The target is a putative quinol monooxygenase from Ornithinimicrobium, possibly one domain of the protein.

Target sequence: MFIVRVAARAKDGAQEQFLQVLREQIEEVPRRYPLCHTYRACVDAVDPQAVLVYEVWVSREAYVEFSRSDYVAQVMSQLSPLMSEQDAAFYEAEPAELPLA

The starting design is a 93-residue minibinder: SLRERVKKAFQEIRELYIKYAKALGDEDYYLELASLLGEGGEKYLLIFNIDPDDWSSEDFKRFRREVEEILKKHGLDVSDFDFYIVYDLDEKQ

The predicted pose of the binder on its target:
Amino acid sequence: MFIVRVAARAKDGAQEQFLQVLREQIEEVPRRYPLCHTYRACVDAVDPQAVLVYEVWVSREAYVEFSRSDYVAQVMSQLSPLMSEQDAAFYEAEPAELPLA
Amino acid sequence: SLRERVKKAFQEIRELYIKYAKALGDEDYYLELASLLGEGGEKYLLIFNIDPDDWSSEDFKRFRREVEEILKKHGLDVSDFDFYIVYDLDEKQ
């Protein structure tokens, strides 16, 4: 499995718009890219302007195809003006543990 | 080995999270644990998904401190982890 963690912050006054764009991706990304097992958009429990996107892909190659797509380019054109910070980290590892039932 | 120590620590941390979730009435929320080696070094991802209506600020602080103690017990440090306590966007709606 290939795991992507994106930590981001919205610009002042942009949080609601930023989260709205992200909400659209939660269902749309796995629908468009069946090799995406998990796509979660989360807010930090302490800092409501800090956002975490957690992605699980079958492979690095599956993620790379997604990351270079016209779809992602369009999504980033909407998100980029709304963000002040972004940091991505990548993990190649065993599958993550499933959520508690 | 490092991986074995992390694996044991994660088992204890999972038990701690379940204890907190049950005590606070957070019955439907997920724990994401990634016992993974990251690119650019040996770094692991810890994501705790919570219900913000059930967990107070003091609950977060106490839980985080106890997780740090478990990590230290196994020769690990929280600064070596990507550590997050979060809630899903849809859980507030």

The site spans the target's strands, including R5, R40 to D44, L52, Y54 and Y91, a loop carrying A45 and V46, and a helix bearing L19, L22, R23 and I26. All structures and changes in binding described here are computed, not measured. Every mutation is in the binder and is made on the working design, the best so far.

## Trial 1

Problem: S35 has no steady target contact, while L89 packs against target L19, R23 and A41. What do S35->I and L89->V do?

Solution: The modelled interface deteriorates sharply. No reliable binding pose emerges, so there are no contacts to show why.

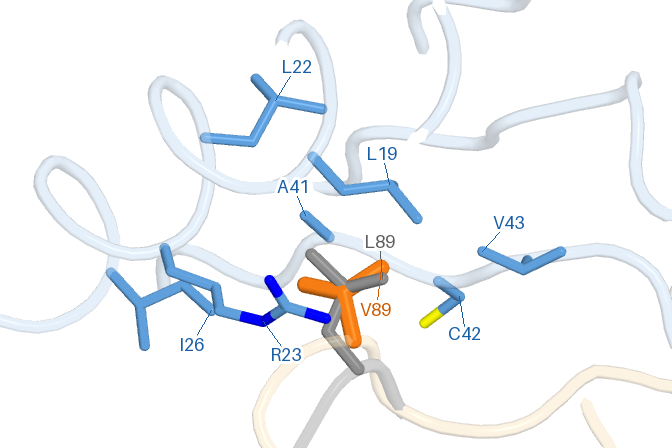
L89->V near target L19, R23 and A41, with the old side chain gray, the new one orange and target residues blue. The close-ups each come from a single predicted structure, whose polar contacts are dashed; the description keeps to bonds found in a majority of the models.

## Trial 2

Problem: L33 grazes target A96 and E97, and S35 has no steady partner. How does L33->A with S35->I fare?

Solution: It is inferior by the score. Both new side chains only brush the target. Binder L45 loses target Y91 and binder V86 loses target L52, which may outweigh gains elsewhere.

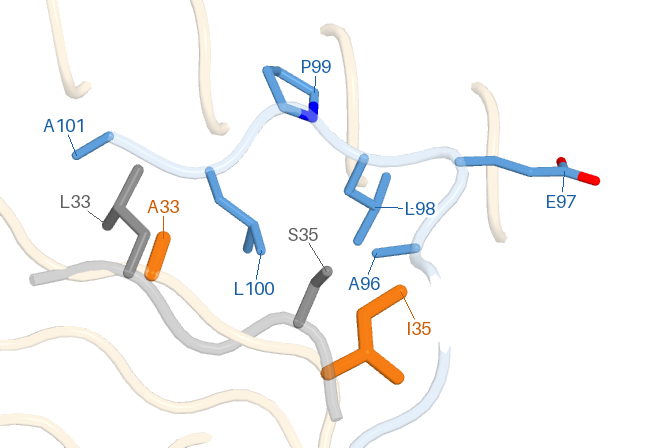
L33->A and S35->I beside target A96 to A101.

## Trial 3

Problem: Y30 lies against target R40 and P99, and F60 against A45. What follows from Y30->D and F60->V?

Solution: The modelled interface improves greatly, and both mutations enter the working design. D30 forms a salt bridge with target R40, while V60 packs on A45 and V46, and binder K61 also reaches V46. Charge pairing and a closer fit at the loop may both help, though neither is tested alone.

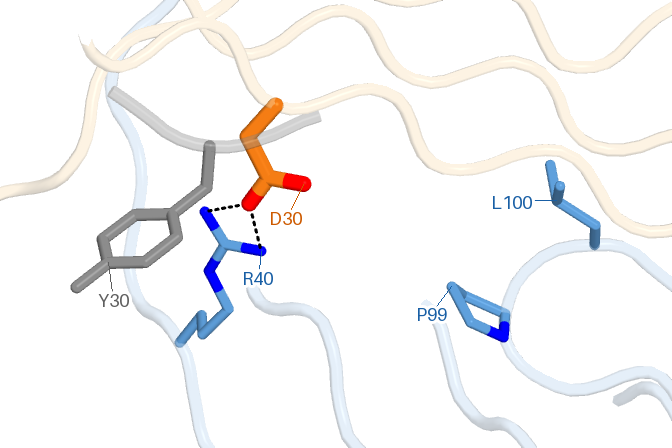
Y30->D with target R40, P99 and L100.

## Trial 4

Problem: Q11 has no steady target contact, and S35 now grazes target E97. What about Q11->E with S35->I?

Solution: The pair is superior by the score and is carried forward. E11 still has no steady partner and I35 only brushes target E94, so the contacts leave the gain unexplained.

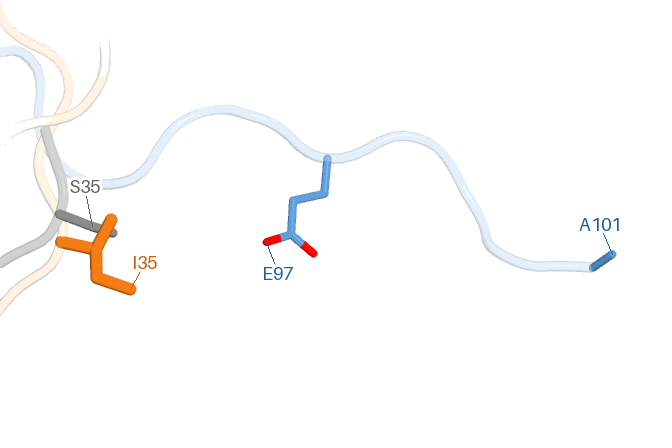
S35->I near target E97 and A101.

## Trial 5

Problem: L89 packs on target L19, L22, R23 and A41, and D90 grazes R23. What do L89->V and D90->N change?

Solution: The modelled interface holds about level, and the working design stays. V89 keeps the backbone bond to target A41 and loses L19 and L22, but adds C42 and a backbone hydrogen bond to R23, perhaps an even trade. N90 makes only glancing contact.

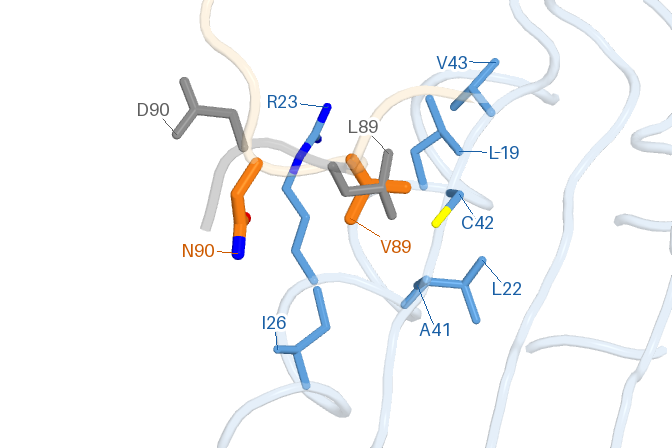
L89->V and D90->N near target L19, L22, R23 and A41.

## Trial 6

Problem: V86 sits against target C42, V43 and L52, and D88 forms a salt bridge with R40. How do V86->W and D88->W fare?

Solution: The variant is far inferior by the score. Both rings pack on the target, but the salt bridge is gone and the pose shifts, parting binder I47 from target L52. The added bulk probably does not fit between the paired sheets.

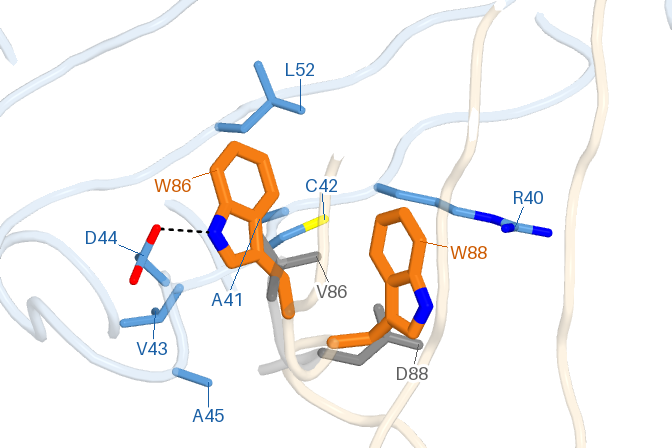
V86->W and D88->W against target R40 to A45 and L52.

## Trial 7

Problem: I50 rests on target A45, and L89 on L19, L22, R23 and A41. What happens with I50->E and L89->K?

Solution: The modelled interface deteriorates severely, leaving no dependable pose. Both mutations put charge into nonpolar contacts, and lysine may also be repelled by target R23.

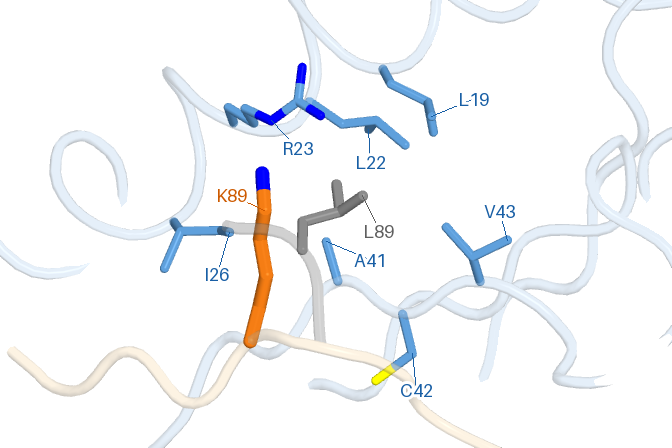
L89->K near target L19, L22 and R23, with the variant overlaid on the earlier design's pose.

## Trial 8

Problem: Y84 hydrogen-bonds to target R5 and packs on R5 and L52, while V86 contacts C42, V43 and L52. What do Y84->F and V86->I do?

Solution: The result is inferior by the score. F84 adds contact with target A7 but lacks the hydroxyl that bonds to R5, a plausible cost. I86 keeps the same partners, though its extra bulk could contribute.

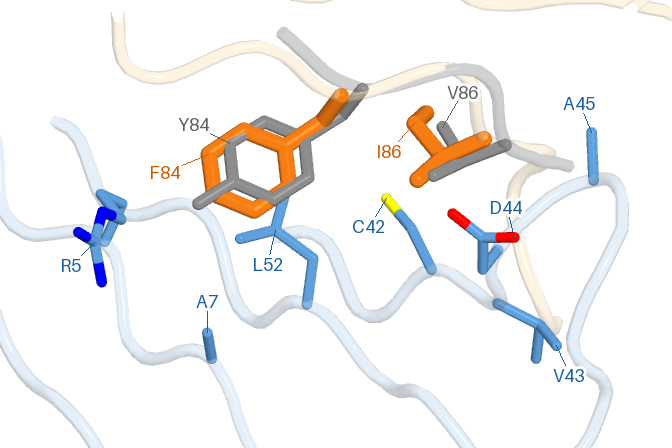
Y84->F and V86->I with target R5, A7, C42, V43 and L52.

## Trial 9

Problem: R3 grazes target E97, and V86 packs on C42, V43 and L52. What comes of R3->H and V86->M?

Solution: The modelled interface deteriorates greatly. H3 has no steady partner, while M86 extends to target D44 and V51. Binder L37 loses its backbone bond to target E92, and binder I85 its packing on A45, suggesting that the longer side chain disturbs the fit.

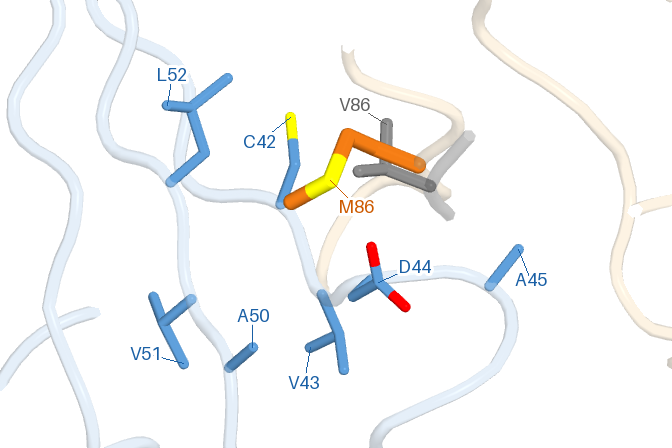
V86->M among target C42, V43, D44, V51 and L52.

## Trial 10

Problem: L36 packs on target I3, Y91 and A93, and I85 both packs on and backbone-bonds to A45. How do L36->N and I85->R compare?

Solution: They are far inferior by the score. N36 retains only target Y91, and R85 only the backbone bond. Both sites probably favor nonpolar side chains.

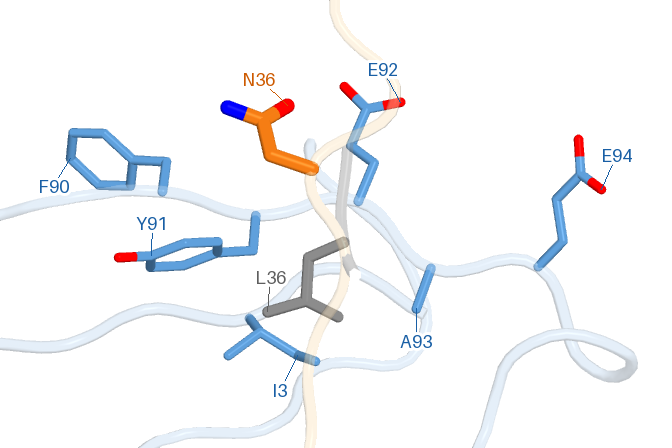
L36->N near target I3, Y91 and A93.

## Trial 11

Problem: Y87 covers target V43 and A45, and Q93 lies against R23. What is the effect of Y87->I and Q93->V?

Solution: The modelled interface deteriorates. V93 still touches target R23, and I87 keeps a backbone bond to V43 but no longer packs on it. Losing the ring's broad surface may be the cost.

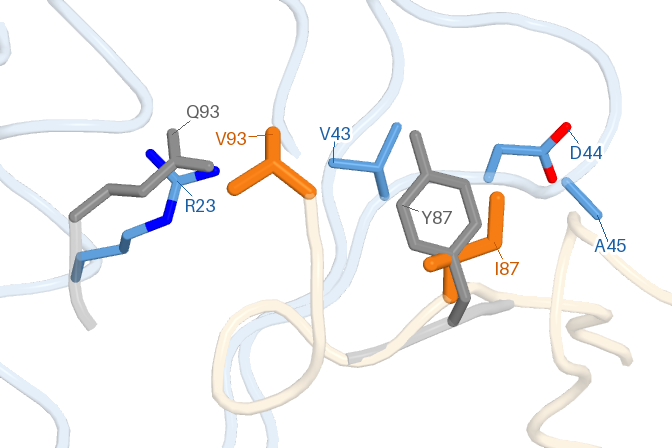
Y87->I and Q93->V with target R23, V43 and A45.

## Trial 12

Problem: R3 brushes target E97, and S57 brushes V46. What do R3->E and S57->D bring?

Solution: By the score, this variant is inferior. E3 has no steady contact, and D57 grazes target A45 and V46. An acid may suit that nonpolar loop poorly, and binder I85 does lose its packing there.

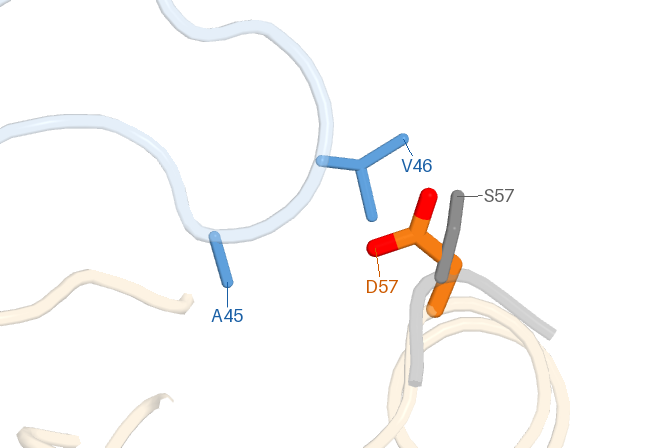
S57->D beside target A45 and V46.

## Trial 13

Problem: N49 grazes target R40 and C42, and L89 packs on L19, L22, R23 and A41. How does N49->T with L89->V fare?

Solution: The modelled interface deteriorates, although T49 hydrogen-bonds to target R40. V89 trades L22 for C42, and binder K43 and D82 lose contacts with target Y91. Since valine was tolerated in trial 5, it is unlikely to be the whole cause.

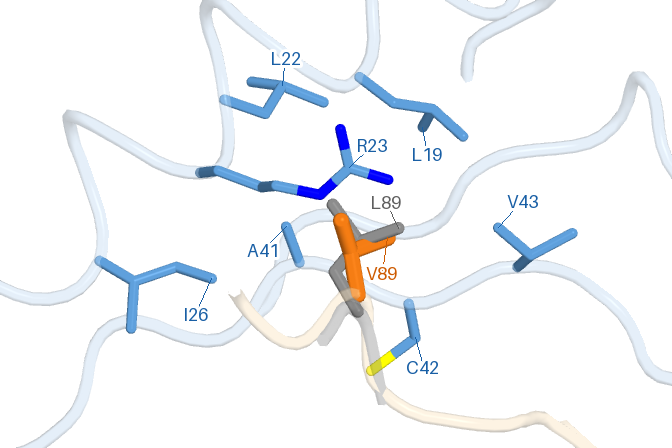
L89->V near target L19, L22, R23 and C42.

## Trial 14

Problem: I35 brushes target E94, and L89 both packs on the target helix and backbone-bonds to A41. What follows from I35->V and L89->P?

Solution: A large deterioration of the modelled interface follows. V35 merely grazes target L98, and P89 packs only on L19 and V43. Proline has no backbone NH to donate, which probably explains the lost A41 bond, and binder D88 also loses its salt bridge to target R40.

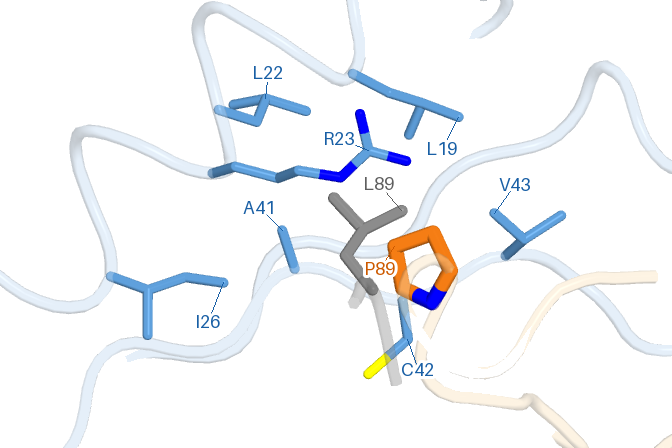
L89->P near target L19, A41 and V43.

## Trial 15

Problem: L89 contacts target L19, L22, R23 and A41, while E91 has no steady partner. What do L89->E and E91->R do?

Solution: The pair is far inferior by the score. E89 gains a salt bridge with target R23 but loses L19 and L22, and R91 remains unengaged. Charge pairing apparently cannot replace nonpolar packing here.

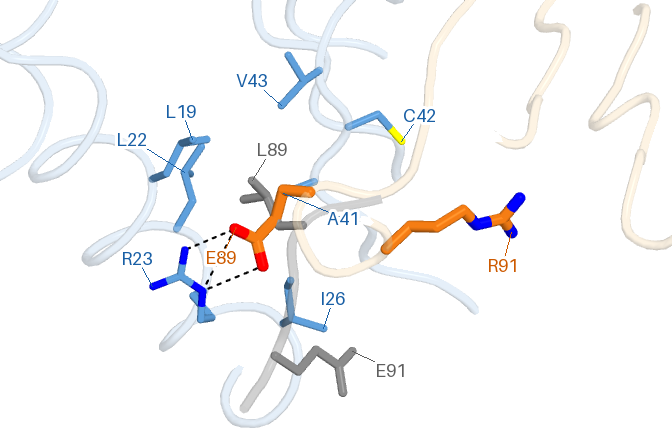
L89->E and E91->R, with target L19, L22, R23 and A41.

## Trial 16

Problem: L37 backbone-bonds to target E92, and L89 packs on L19, L22, R23 and A41. What about L37->V with L89->I?

Solution: The modelled interface is essentially unchanged, so the working design stands. V37 keeps the backbone bond, and I89 keeps leucine's partners while adding target I26 and C42. Similar side chains seem to do the same job.

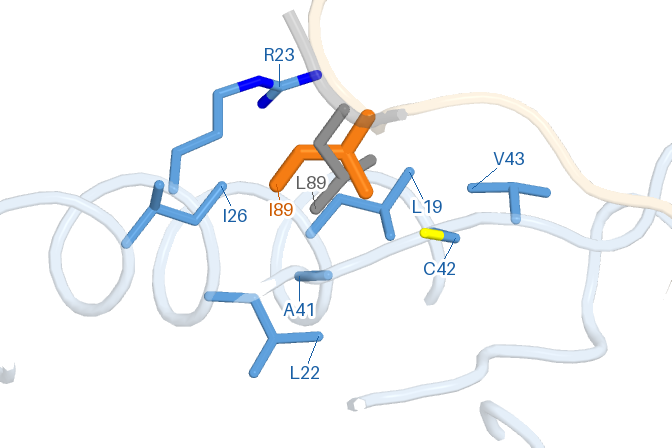
L89->I among target L19, L22, R23, I26, A41 and C42.

## Trial 17

Problem: E42 has no steady contact, and I85 packs on target A45. How do E42->A and I85->S fare?

Solution: They are inferior by the score. A42 grazes target Y91, while S85 keeps only its backbone bond to A45, and binder V60 loses A45 too. Thinner nonpolar cover on this loop is the likely cost.

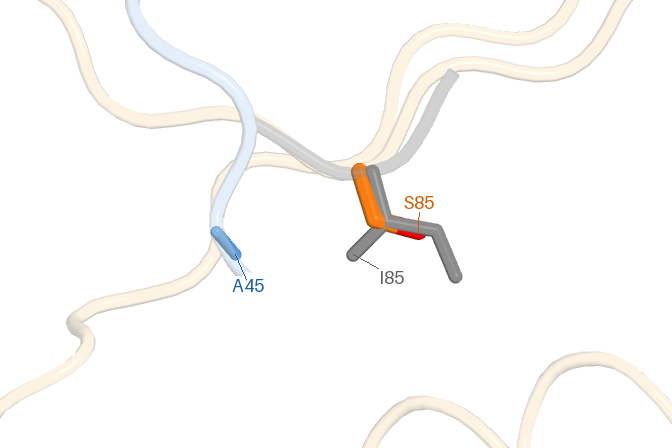
I85->S beside target A45.

## What the target wants

The best design comes from trial 4 and carries Q11->E, Y30->D, S35->I and F60->V. It is far superior to the start by the score, with a confidently predicted interface.

Final sequence: SLRERVKKAFEEIRELYIKYAKALGDEDYDLELAILLGEGGEKYLLIFNIDPDDWSSEDVKRFRREVEEILKKHGLDVSDFDFYIVYDLDEKQ

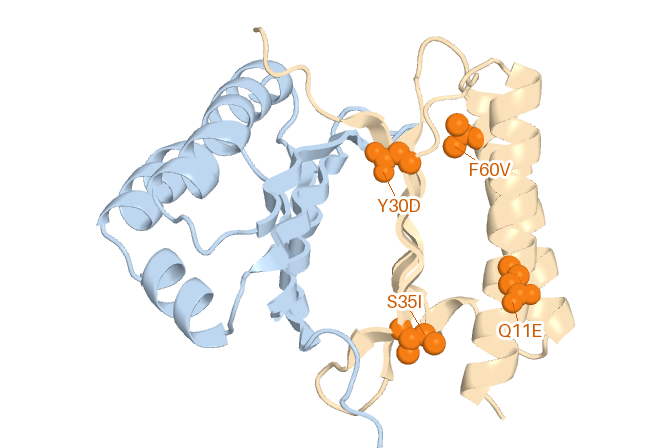
The final complex, with the target pale blue, the binder pale orange and side chains that differ from the start as orange spheres.

The predictions favor a binder strand that pairs with the target's, with backbone bonds from binder positions 85, 87 and 89 to target A45, V43 and A41. Along it, they favor tyrosine at 84 for target R5, compact valine at 86, an aromatic ring at 87, and leucine or isoleucine at 89, where valine gives mixed results.

Around this strand, they favor acids at binder 30 and 88 for target R40, and at 82 for R5. Nonpolar side chains suit binder 36, facing target I3 and Y91, and binder 50, 60 and 85, covering the A45 loop. Because the mutations came in pairs, these preferences are inferences, but the predictions argue against extra bulk at 86, charge or proline at 89, and polar residues at 36, 50 and 85.